# Side-chain replacements in a minibinder against a DUF6714 family protein

Target, a DUF6714 family protein from *Ralstonia solanacearum* (possibly one domain of it): MEASFDMPAIDALSVAKEIRAAFGARCRPSRAIASSELTEDELAALDEIMALDWRETNASRWEKLADVVSWLSPEGFCYYLPGILISTLEEQCPNLIAACSVLFMLDRTPTIEMWDEFFLERWSRFTVGELEVIATWINWISEEGGAALDDVSLTRALLNIDLLMTLSKKDRG

Starting binder, a 67-residue minibinder: IRIEEISRSELFPPVFIAVLKYQKGLGTASDVYNAIMRALRKAENSGDEDSYEELLELLEELREEVQ

In silico complex, binder last:
């Protein structure tokens, strides 16, 4: 009975609720700015995001300020990430440019030796619980169809999340 | 420019975003050029020769695309 193998659709609002629960303990960082050189225009864009709690961000704000994803400090990236994820889920916009940027970071050779410092500094900070909901979000993106990155890219992203979860468990143990 | 082939190293996310915007009609080729040039400056300042060479290749690809 091949029809019985249909996978149930992932509920966007349920995933958003899981993300709010998983990220709820994170404190707003005192500094969300990367240590890299930024122009006055780049700093102004970053200030627009930093004026908001991650819960106050939305798809419209992230569409305007997608470049900010690249300029956040590692701690700032982890703090604001749920705002990006929830915006895609609650506003039904899996092609949000900021979300594509997040997936782009994850879409690398799934081998720890190939991870650079930029990736490690940001992605090693997530707990197993946070990584689990990020993986659920990527599966939702796959169901909805990401515009910029194909199924191979999304699979590599999931493999890297699995590696990150493995490392997080070892660090705790 | 094949967006999937852009390097995932630290200097490239702003270039990726500019290219994605350009391909979706939300940005211009000039925006892509400027993003590449800013990344080139950062690669030069940090001595990151591999990124510098990759960025030069992207710049040439952009030039060919806009001709």
């Amino acid at each position: 009975m091949e029809a019985s193998f249909d996978m149930p659709a992932i509920d966007a609002l349920s995933v958003a609720k899981e993300i709010r629960a998983a990220f709820g303990a994170r404190c707003r960082p005192s500094r969300a700015i990367a240590s890299s050189e930024l122009t006055e225009d780049e700093l102004a864009a970053l200030d627009e995001i930093m004026a908001l709690d991650w819960r106050e961000t939305n798809a419209s704000r992230w569409e305007k300020l997608a470049d900010v994803v690249s300029w956040l400090s590692p701690e700032g990236f982890c703090y604001y990430l749920p705002g990006i994820l929830i915006s895609t889920l609650e506003e039904q916009c899996p092609n949000l440019i900021a979300a594509c940027s997040v997936l782009f970071m994850l879409d690398r050779t799934p081998t720890i030796e190939m991870w650079d410092e930029f990736f490690l500094e940001r992605w090693s900070r997530f707990t197993v619980g946070e990584l689990e909901v990020i993986a659920t979000w990527i599966n939702w993106i796959s169901e909805e169809g990401g515009a910029a990155l194909d199924d191979v890219s999304l699979t590599r992203a999931l493999l890297n999340i699995d590696l990150l979860m493995t490392l997080s468990k070892k660090d705790r143990g | 420019i094949r967006i999937e082939e852009i390097s995932r190293s630290e200097l490239f996310p702003p270039v990726f975003i500019a290219v994605l915007k350009y391909q979706k009609g939300l940005g211009t080729a000039s925006d892509v050029y400027n993003a590449i040039m800013r990344a080139l400056r950062k690669a030069e300042n940090s001595g990151d020769e591999d990124s510098y060479e990759e960025l030069l290749e992207l710049l040439e690809e952009l030039r060919e695309e806009v001709q």

Every structure, contact and binding effect below is computed by a structure prediction model; these are presumably reasonable guesses, and none has been measured.

## Round 1: Arg8Met and Arg38Lys

Arg8 lies in the loop before the binder's first helix, and Arg38 in its second helix. The starting design, the first reference, has no reliably modelled placement on the target, so what either residue touches is unknown. The best guess is that the pair weakens binding, and the reference stands. Met8 gives up a positive charge while Lys38 keeps one, but without a dependable placement the cause stays open.

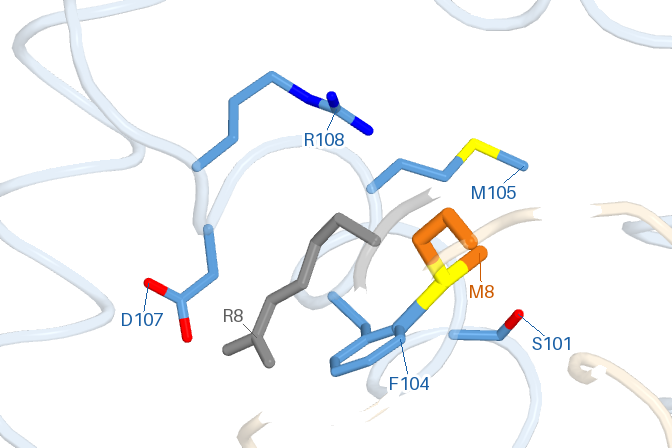
Close-up of Arg8Met, with the old side chain in gray, the new one in orange, and target residues including Phe104, Asp107 and Arg108 in blue. Dashes in these pictures mark polar contacts in a single prediction; some don't hold up in repeat predictions, and the text doesn't count them.

## Round 2: Leu20Ile

Leu20 sits in the first helix, and its contacts in the reference cannot be assigned. The call for Leu20Ile is that predicted binding is down, so Leu20 stays. Both side chains are hydrophobic and equal in size, differing only in where they branch. Shape may therefore matter here, though no trustworthy contacts exist to confirm it.

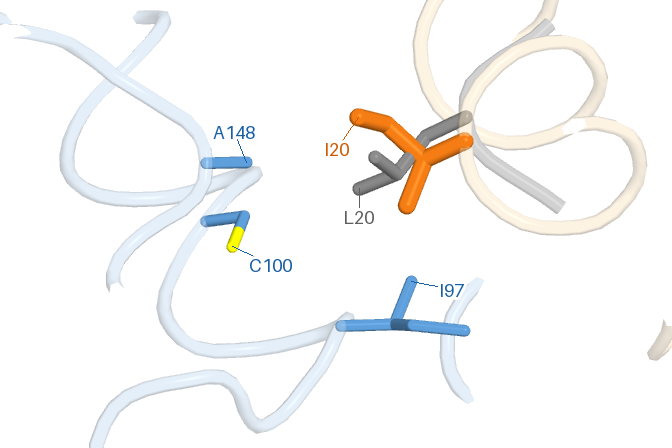
Close-up of Leu20Ile beside target residues Ile97, Cys100 and Ala148.

## Round 3: Ser9Arg

Ser9 is in the loop before the first helix, again without a dependable placement. The effect of Ser9Arg on target engagement is predicted to be comparable to the reference, which is kept. The replacement swaps a small polar side chain for a long, positively charged one, and the model offers no contacts that would explain why so large a change makes little difference.

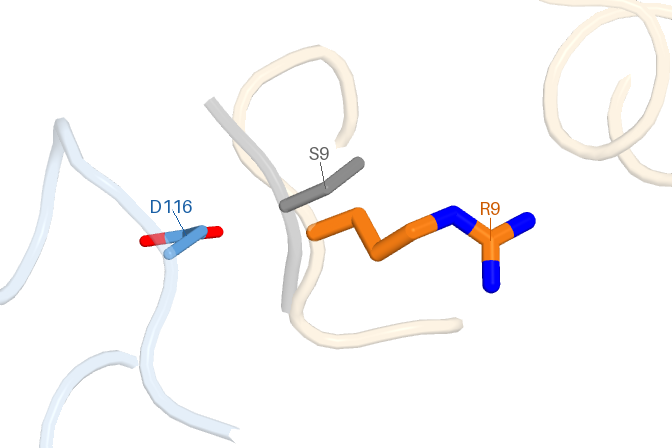
Close-up of Ser9Arg near target residue Asp116.

## Round 4: Phe16Leu and Lys21Ala

Both positions are in the first helix, and neither has contacts that can be read with confidence. Against the target, the double variant is predicted to perform worse than the reference, and neither replacement is carried forward. Leu16 loses an aromatic ring and Ala21 loses a positive charge. Either loss could contribute, and the round cannot separate them.

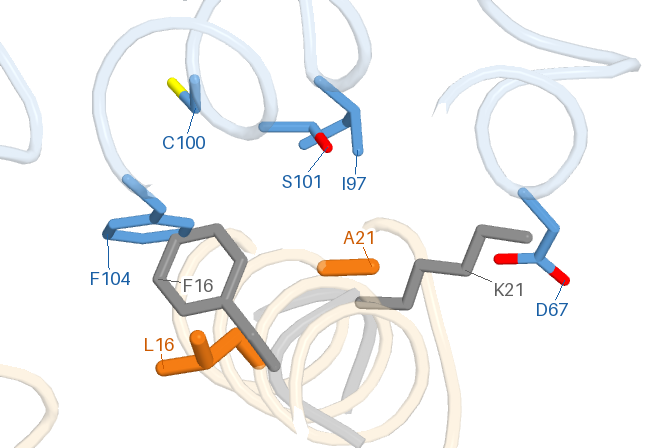
Close-up of Phe16Leu and Lys21Ala near target residues Asp67, Ile97, Cys100, Ser101 and Phe104.

## Round 5: Lys24Arg and Arg38Ala

Lys24 is near the end of the first helix and Arg38 is in the second; the contacts of both are still undefined. The binder with both replacements is predicted to outbind the reference, and it becomes the new one. Arg24 now hydrogen-bonds to the backbone of the target's Asn95 and packs against Asn95 and Ile97, while Ala38 has no lasting contact. Arginine's larger, hydrogen-bonding side chain may suit this spot, but the two replacements are not tested apart.

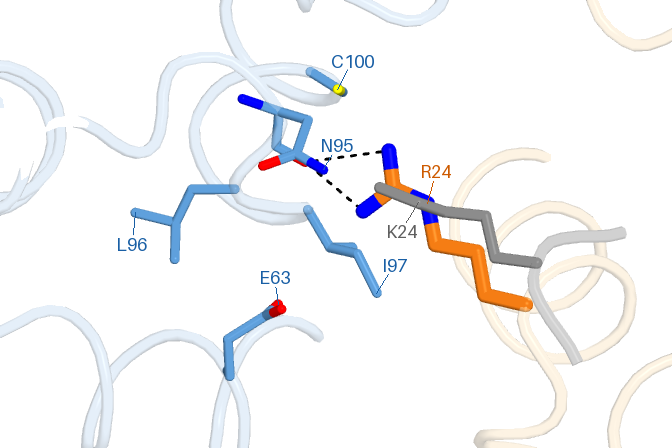
Close-up of Lys24Arg near target residues Glu63, Asn95, Leu96 and Ile97.

## Round 6: Pro13Leu

Pro13, in the first helix, rests against the target's Phe104 in the reference. The best guess is that Pro13Leu strengthens binding by a large margin, and Leu13 is carried forward. It keeps the contact with Phe104 and adds Ser70 and Ser101. Elsewhere, Ile3 gains a contact with Ala148, Pro14 loses Ser70, and Arg8 is no longer close to the like-charged Arg156. A larger hydrophobic side chain probably fills this part of the surface better.

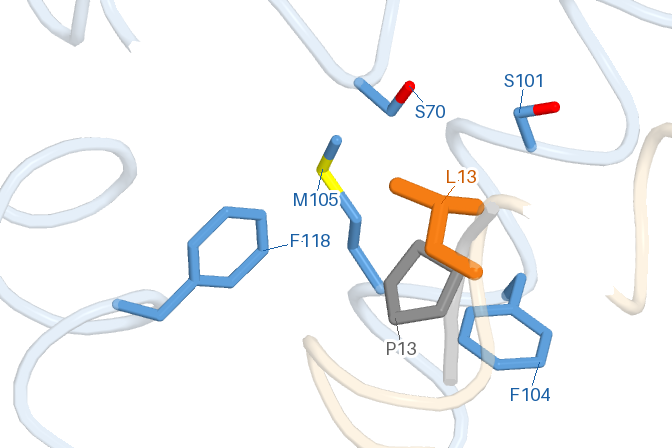
Close-up of Pro13Leu near target residues Ser70, Ser101, Phe104 and Met105.

## Round 7: Tyr22Trp and Ala38Arg

Tyr22, in the first helix, and Ala38, in the second, both lack lasting target contacts in the reference. The call for the pair is that predicted binding is up, and both replacements enter the reference. Trp22 still makes no lasting contact, whereas Arg38 forms a salt bridge with the target's Glu42. That pairing of opposite charges is a plausible source of the gain, though a contribution from Trp22 cannot be excluded.

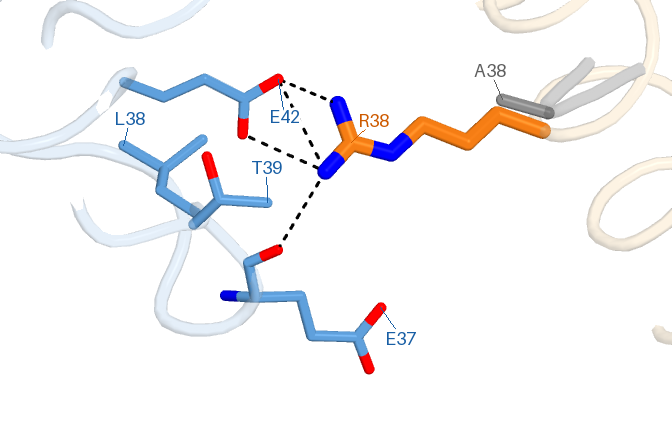
Close-up of Ala38Arg near target residues Glu37, Thr39 and Glu42.

## Round 8: Arg8Pro

In the current reference, Arg8 packs against the target's Phe104 and Asp107 and forms a salt bridge with Asp107. The effect of Arg8Pro on target engagement is predicted to be comparable to the reference, so Arg8 is retained. Pro8 loses the salt bridge but still packs against both residues, adds Arg108, and hydrogen-bonds to Arg108 through its own backbone. The new contacts may offset the lost charge pairing.

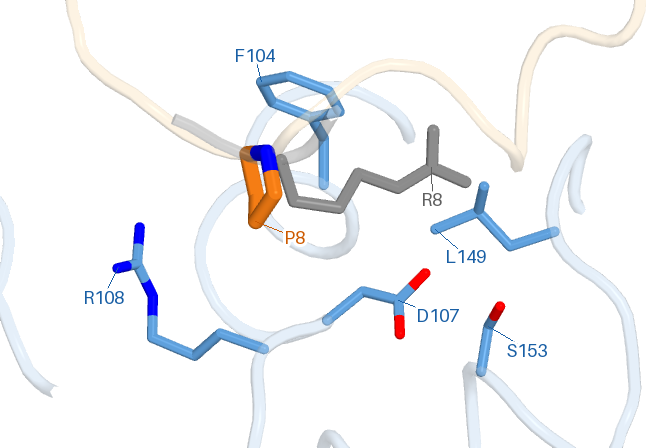
Close-up of Arg8Pro near target residues Phe104, Asp107 and Arg108.

## Round 9: Glu4Ile and Phe16Asn

Glu4, in the leading loop, has no lasting target contact. Phe16 packs against the target's Cys100, Phe104 and Leu149. Against the target, the double variant is predicted to perform worse than the reference, and both replacements are dropped. Ile4 still touches nothing lastingly, and Asn16 keeps only Phe104. Arg8 also loses its contacts, including the salt bridge with Asp107, while Ser9 gains hydrogen bonds to Arg108 and Asp116. A polar side chain probably suits the largely hydrophobic surroundings of position 16 poorly, though Ile4 could also play a part.

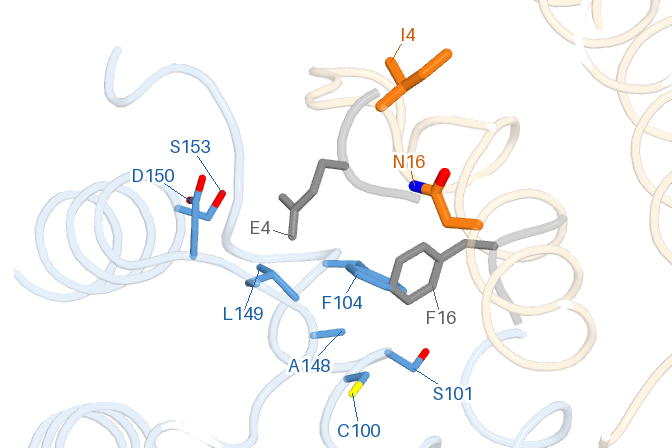
Close-up of Phe16Asn and Glu4Ile near target residues Cys100, Phe104, Ala148 and Leu149.

## Round 10: Glu4Pro and Glu10Asp

Glu4 has no lasting contact, and Glu10, at the start of the first helix, packs against the target's Phe118. The binder with both replacements is predicted to match the reference, which remains in place. Asp10 still packs against Phe118 but sits near the like-charged Asp116. Arg8 loses its target contacts, while Ser9 gains hydrogen bonds to Arg108 and Asp116. These gains and losses may roughly cancel.

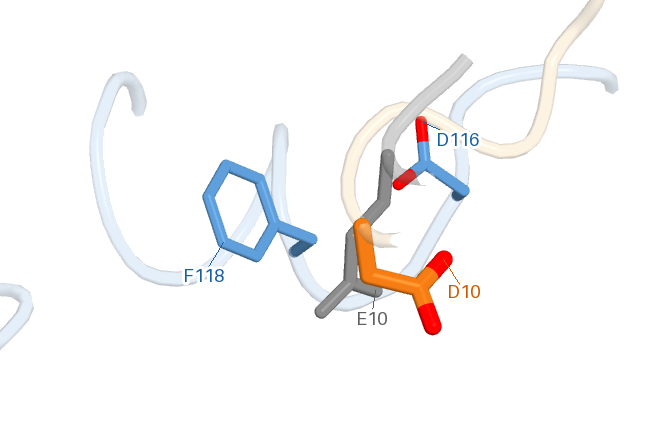
Close-up of Glu10Asp near target residues Asp116 and Phe118.

## Round 11: Arg8Phe

Arg8 again starts with its packing on Phe104 and Asp107 and its salt bridge with Asp107. The best guess is that Arg8Phe weakens binding severely, and Arg8 stays. Phe8 packs against Phe104, Met105, Arg108 and Phe118, so contact is plentiful. What it lacks is the salt bridge of Arg8 or the backbone hydrogen bond seen with Pro8, and the missing polar link may be part of the cost.

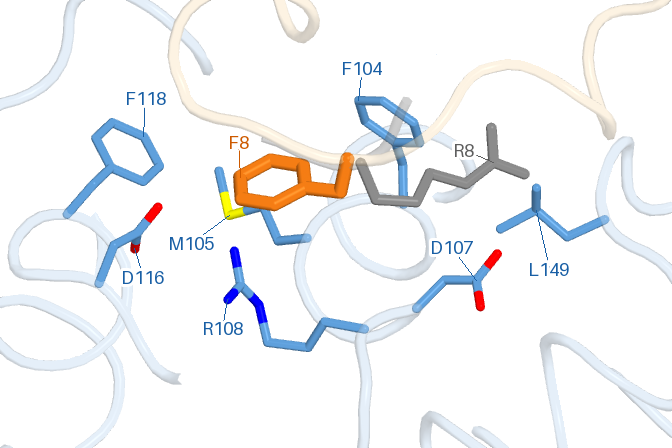
Close-up of Arg8Phe near target residues Phe104, Met105, Arg108 and Phe118.

## Round 12: Glu4Asn and Phe16Ala

Glu4 has no lasting contact, while Phe16 covers Cys100, Phe104 and Leu149. The call for this pair is that predicted binding is down, and the reference is unchanged. Asn4 picks up Leu149, but Ala16 keeps only Phe104, and Leu20 loses its contact with Cys100. The small alanine probably leaves too little hydrophobic surface at position 16, with the caveat that position 4 changes as well.

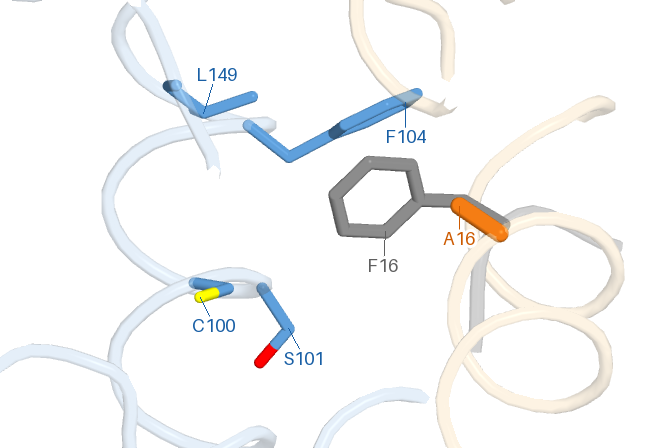
Close-up of Phe16Ala near target residues Cys100, Ser101, Phe104 and Leu149.

## Round 13: Asp31Glu

Asp31, in the second helix, has no lasting contact with the target. The effect of Asp31Glu on target engagement is predicted to be comparable to the reference, and Asp31 is kept. Glu31 makes no lasting contact either. A replacement that preserves the charge away from the interface would be expected to matter little.

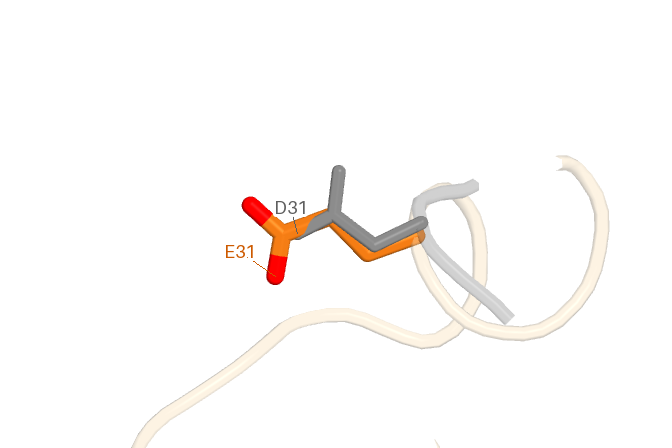
Close-up of Asp31Glu, with no target residue close enough to be drawn.

## Round 14: Arg8Pro and Leu58Ile

Arg8 has the contacts described above, and Leu58, in the third helix, has none that last. Against the target, the double variant is predicted to perform on par with the reference, so neither replacement is adopted. Pro8 again packs against Phe104, Asp107 and Arg108 and hydrogen-bonds to Arg108 through its backbone. Ile58 remains without lasting contact. The same trade of salt bridge for hydrogen bond may explain the balance.

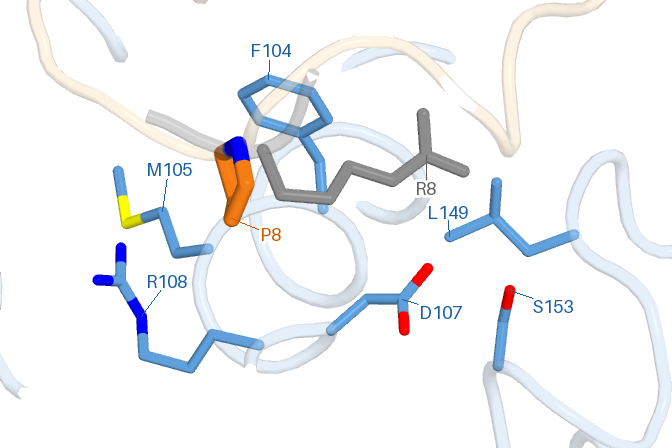
Close-up of Arg8Pro near target residues Phe104, Asp107 and Arg108.

## Round 15: Glu10Asp and Arg24Leu

Glu10 packs against Phe118. Arg24 forms a salt bridge with the target's Glu63, hydrogen-bonds to the backbone of Asn95, and packs against Asn95 and Ile97. The binder with both replacements is predicted to underperform the reference by a wide margin, and neither is kept. Leu24 retains only Ile97, and Asp10 again lies near Asp116. An uncharged leucine cannot replace arginine's polar links, which probably accounts for much of the loss, although Asp10 may add to it.

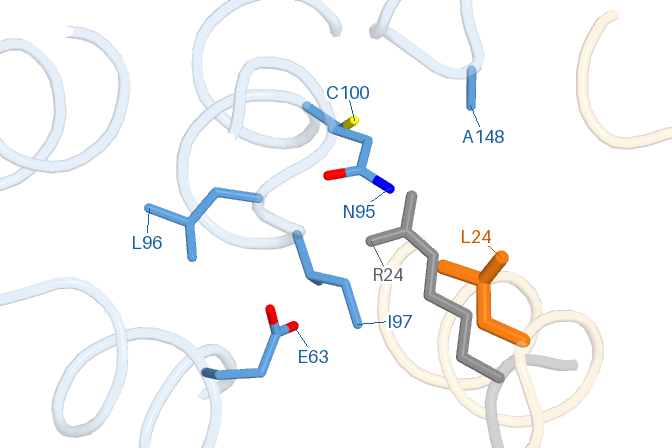
Close-up of Arg24Leu near target residues Glu63, Asn95 and Ile97.

## Round 16: Glu10Asp and Phe12Asp

Glu10 packs against Phe118, and Phe12, also in the first helix, only grazes Phe104. The best guess is that the pair weakens binding severely, and the reference stands. Asp10 still packs against Phe118, and Asp12 touches Phe104 as lightly as Phe12 does. The contacts therefore do not explain the size of the drop; exchanging a hydrophobic ring for a negative charge is one possible cause.

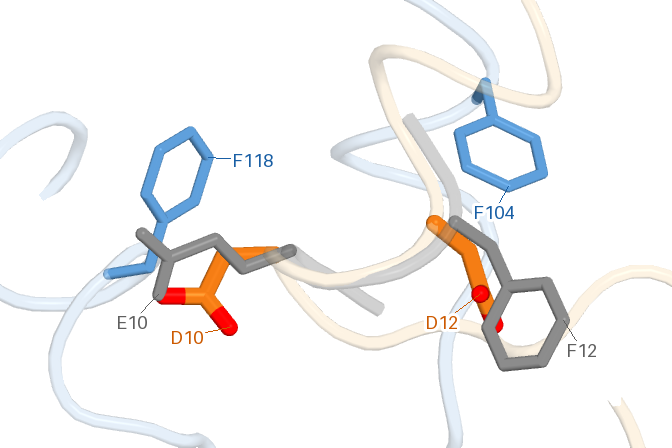
Close-up of Glu10Asp and Phe12Asp near target residues Phe104 and Phe118.

## Final design

The overall best is the reference set in Round 7. It differs from the start by Pro13Leu, Tyr22Trp and Lys24Arg, with the original Arg38 restored, and is predicted to bind far better than the starting design.

Final binder: IRIEEISRSELFLPVFIAVLKWQRGLGTASDVYNAIMRALRKAENSGDEDSYEELLELLEELREEVQ

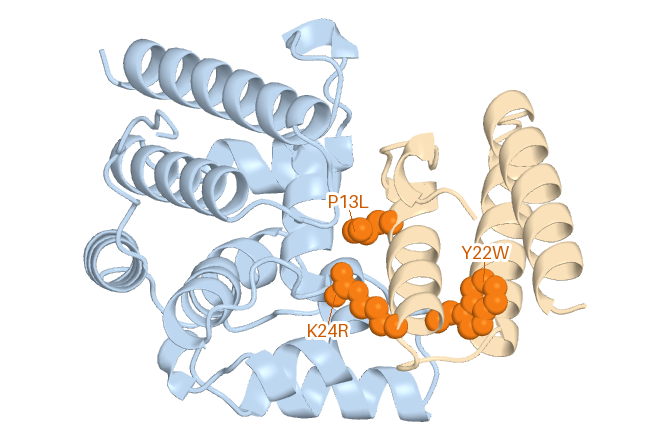
The whole final complex, with the target in pale blue, the binder in pale orange, and the side chains that differ from the start as orange spheres.

## What this target wants from a binder

The predictions favor a first helix with a hydrophobic face, set against the target's Ile97, Cys100, Ser101 and Phe104. Leucine at position 13 has the clearest support, since it is tested alone. Phenylalanine at 16 is favored over leucine, asparagine and alanine, though each of those arrives with a second replacement. Leucine at 20 is favored over isoleucine. Ile17 also packs into this surface but is never varied.

Around that face, the target offers acidic partners for positive charges. Arginine at 24 reaches Glu63 and the backbone of Asn95, and arginine at 38 pairs with Glu42; both are favored, but neither is isolated. Lys21 pairs with Asp67, and its only replacement, alanine, comes alongside a change at 16.

Position 8 tolerates arginine or proline, each with a polar link to the target, while phenylalanine is strongly disfavored despite its ample packing. The predictions also advise against leucine at 24 and aspartate at 12, with the reservation that Glu10Asp accompanies both. More contact alone is not the goal: hydrophobic side chains belong on the central face, and positive charges belong beside the acidic residues.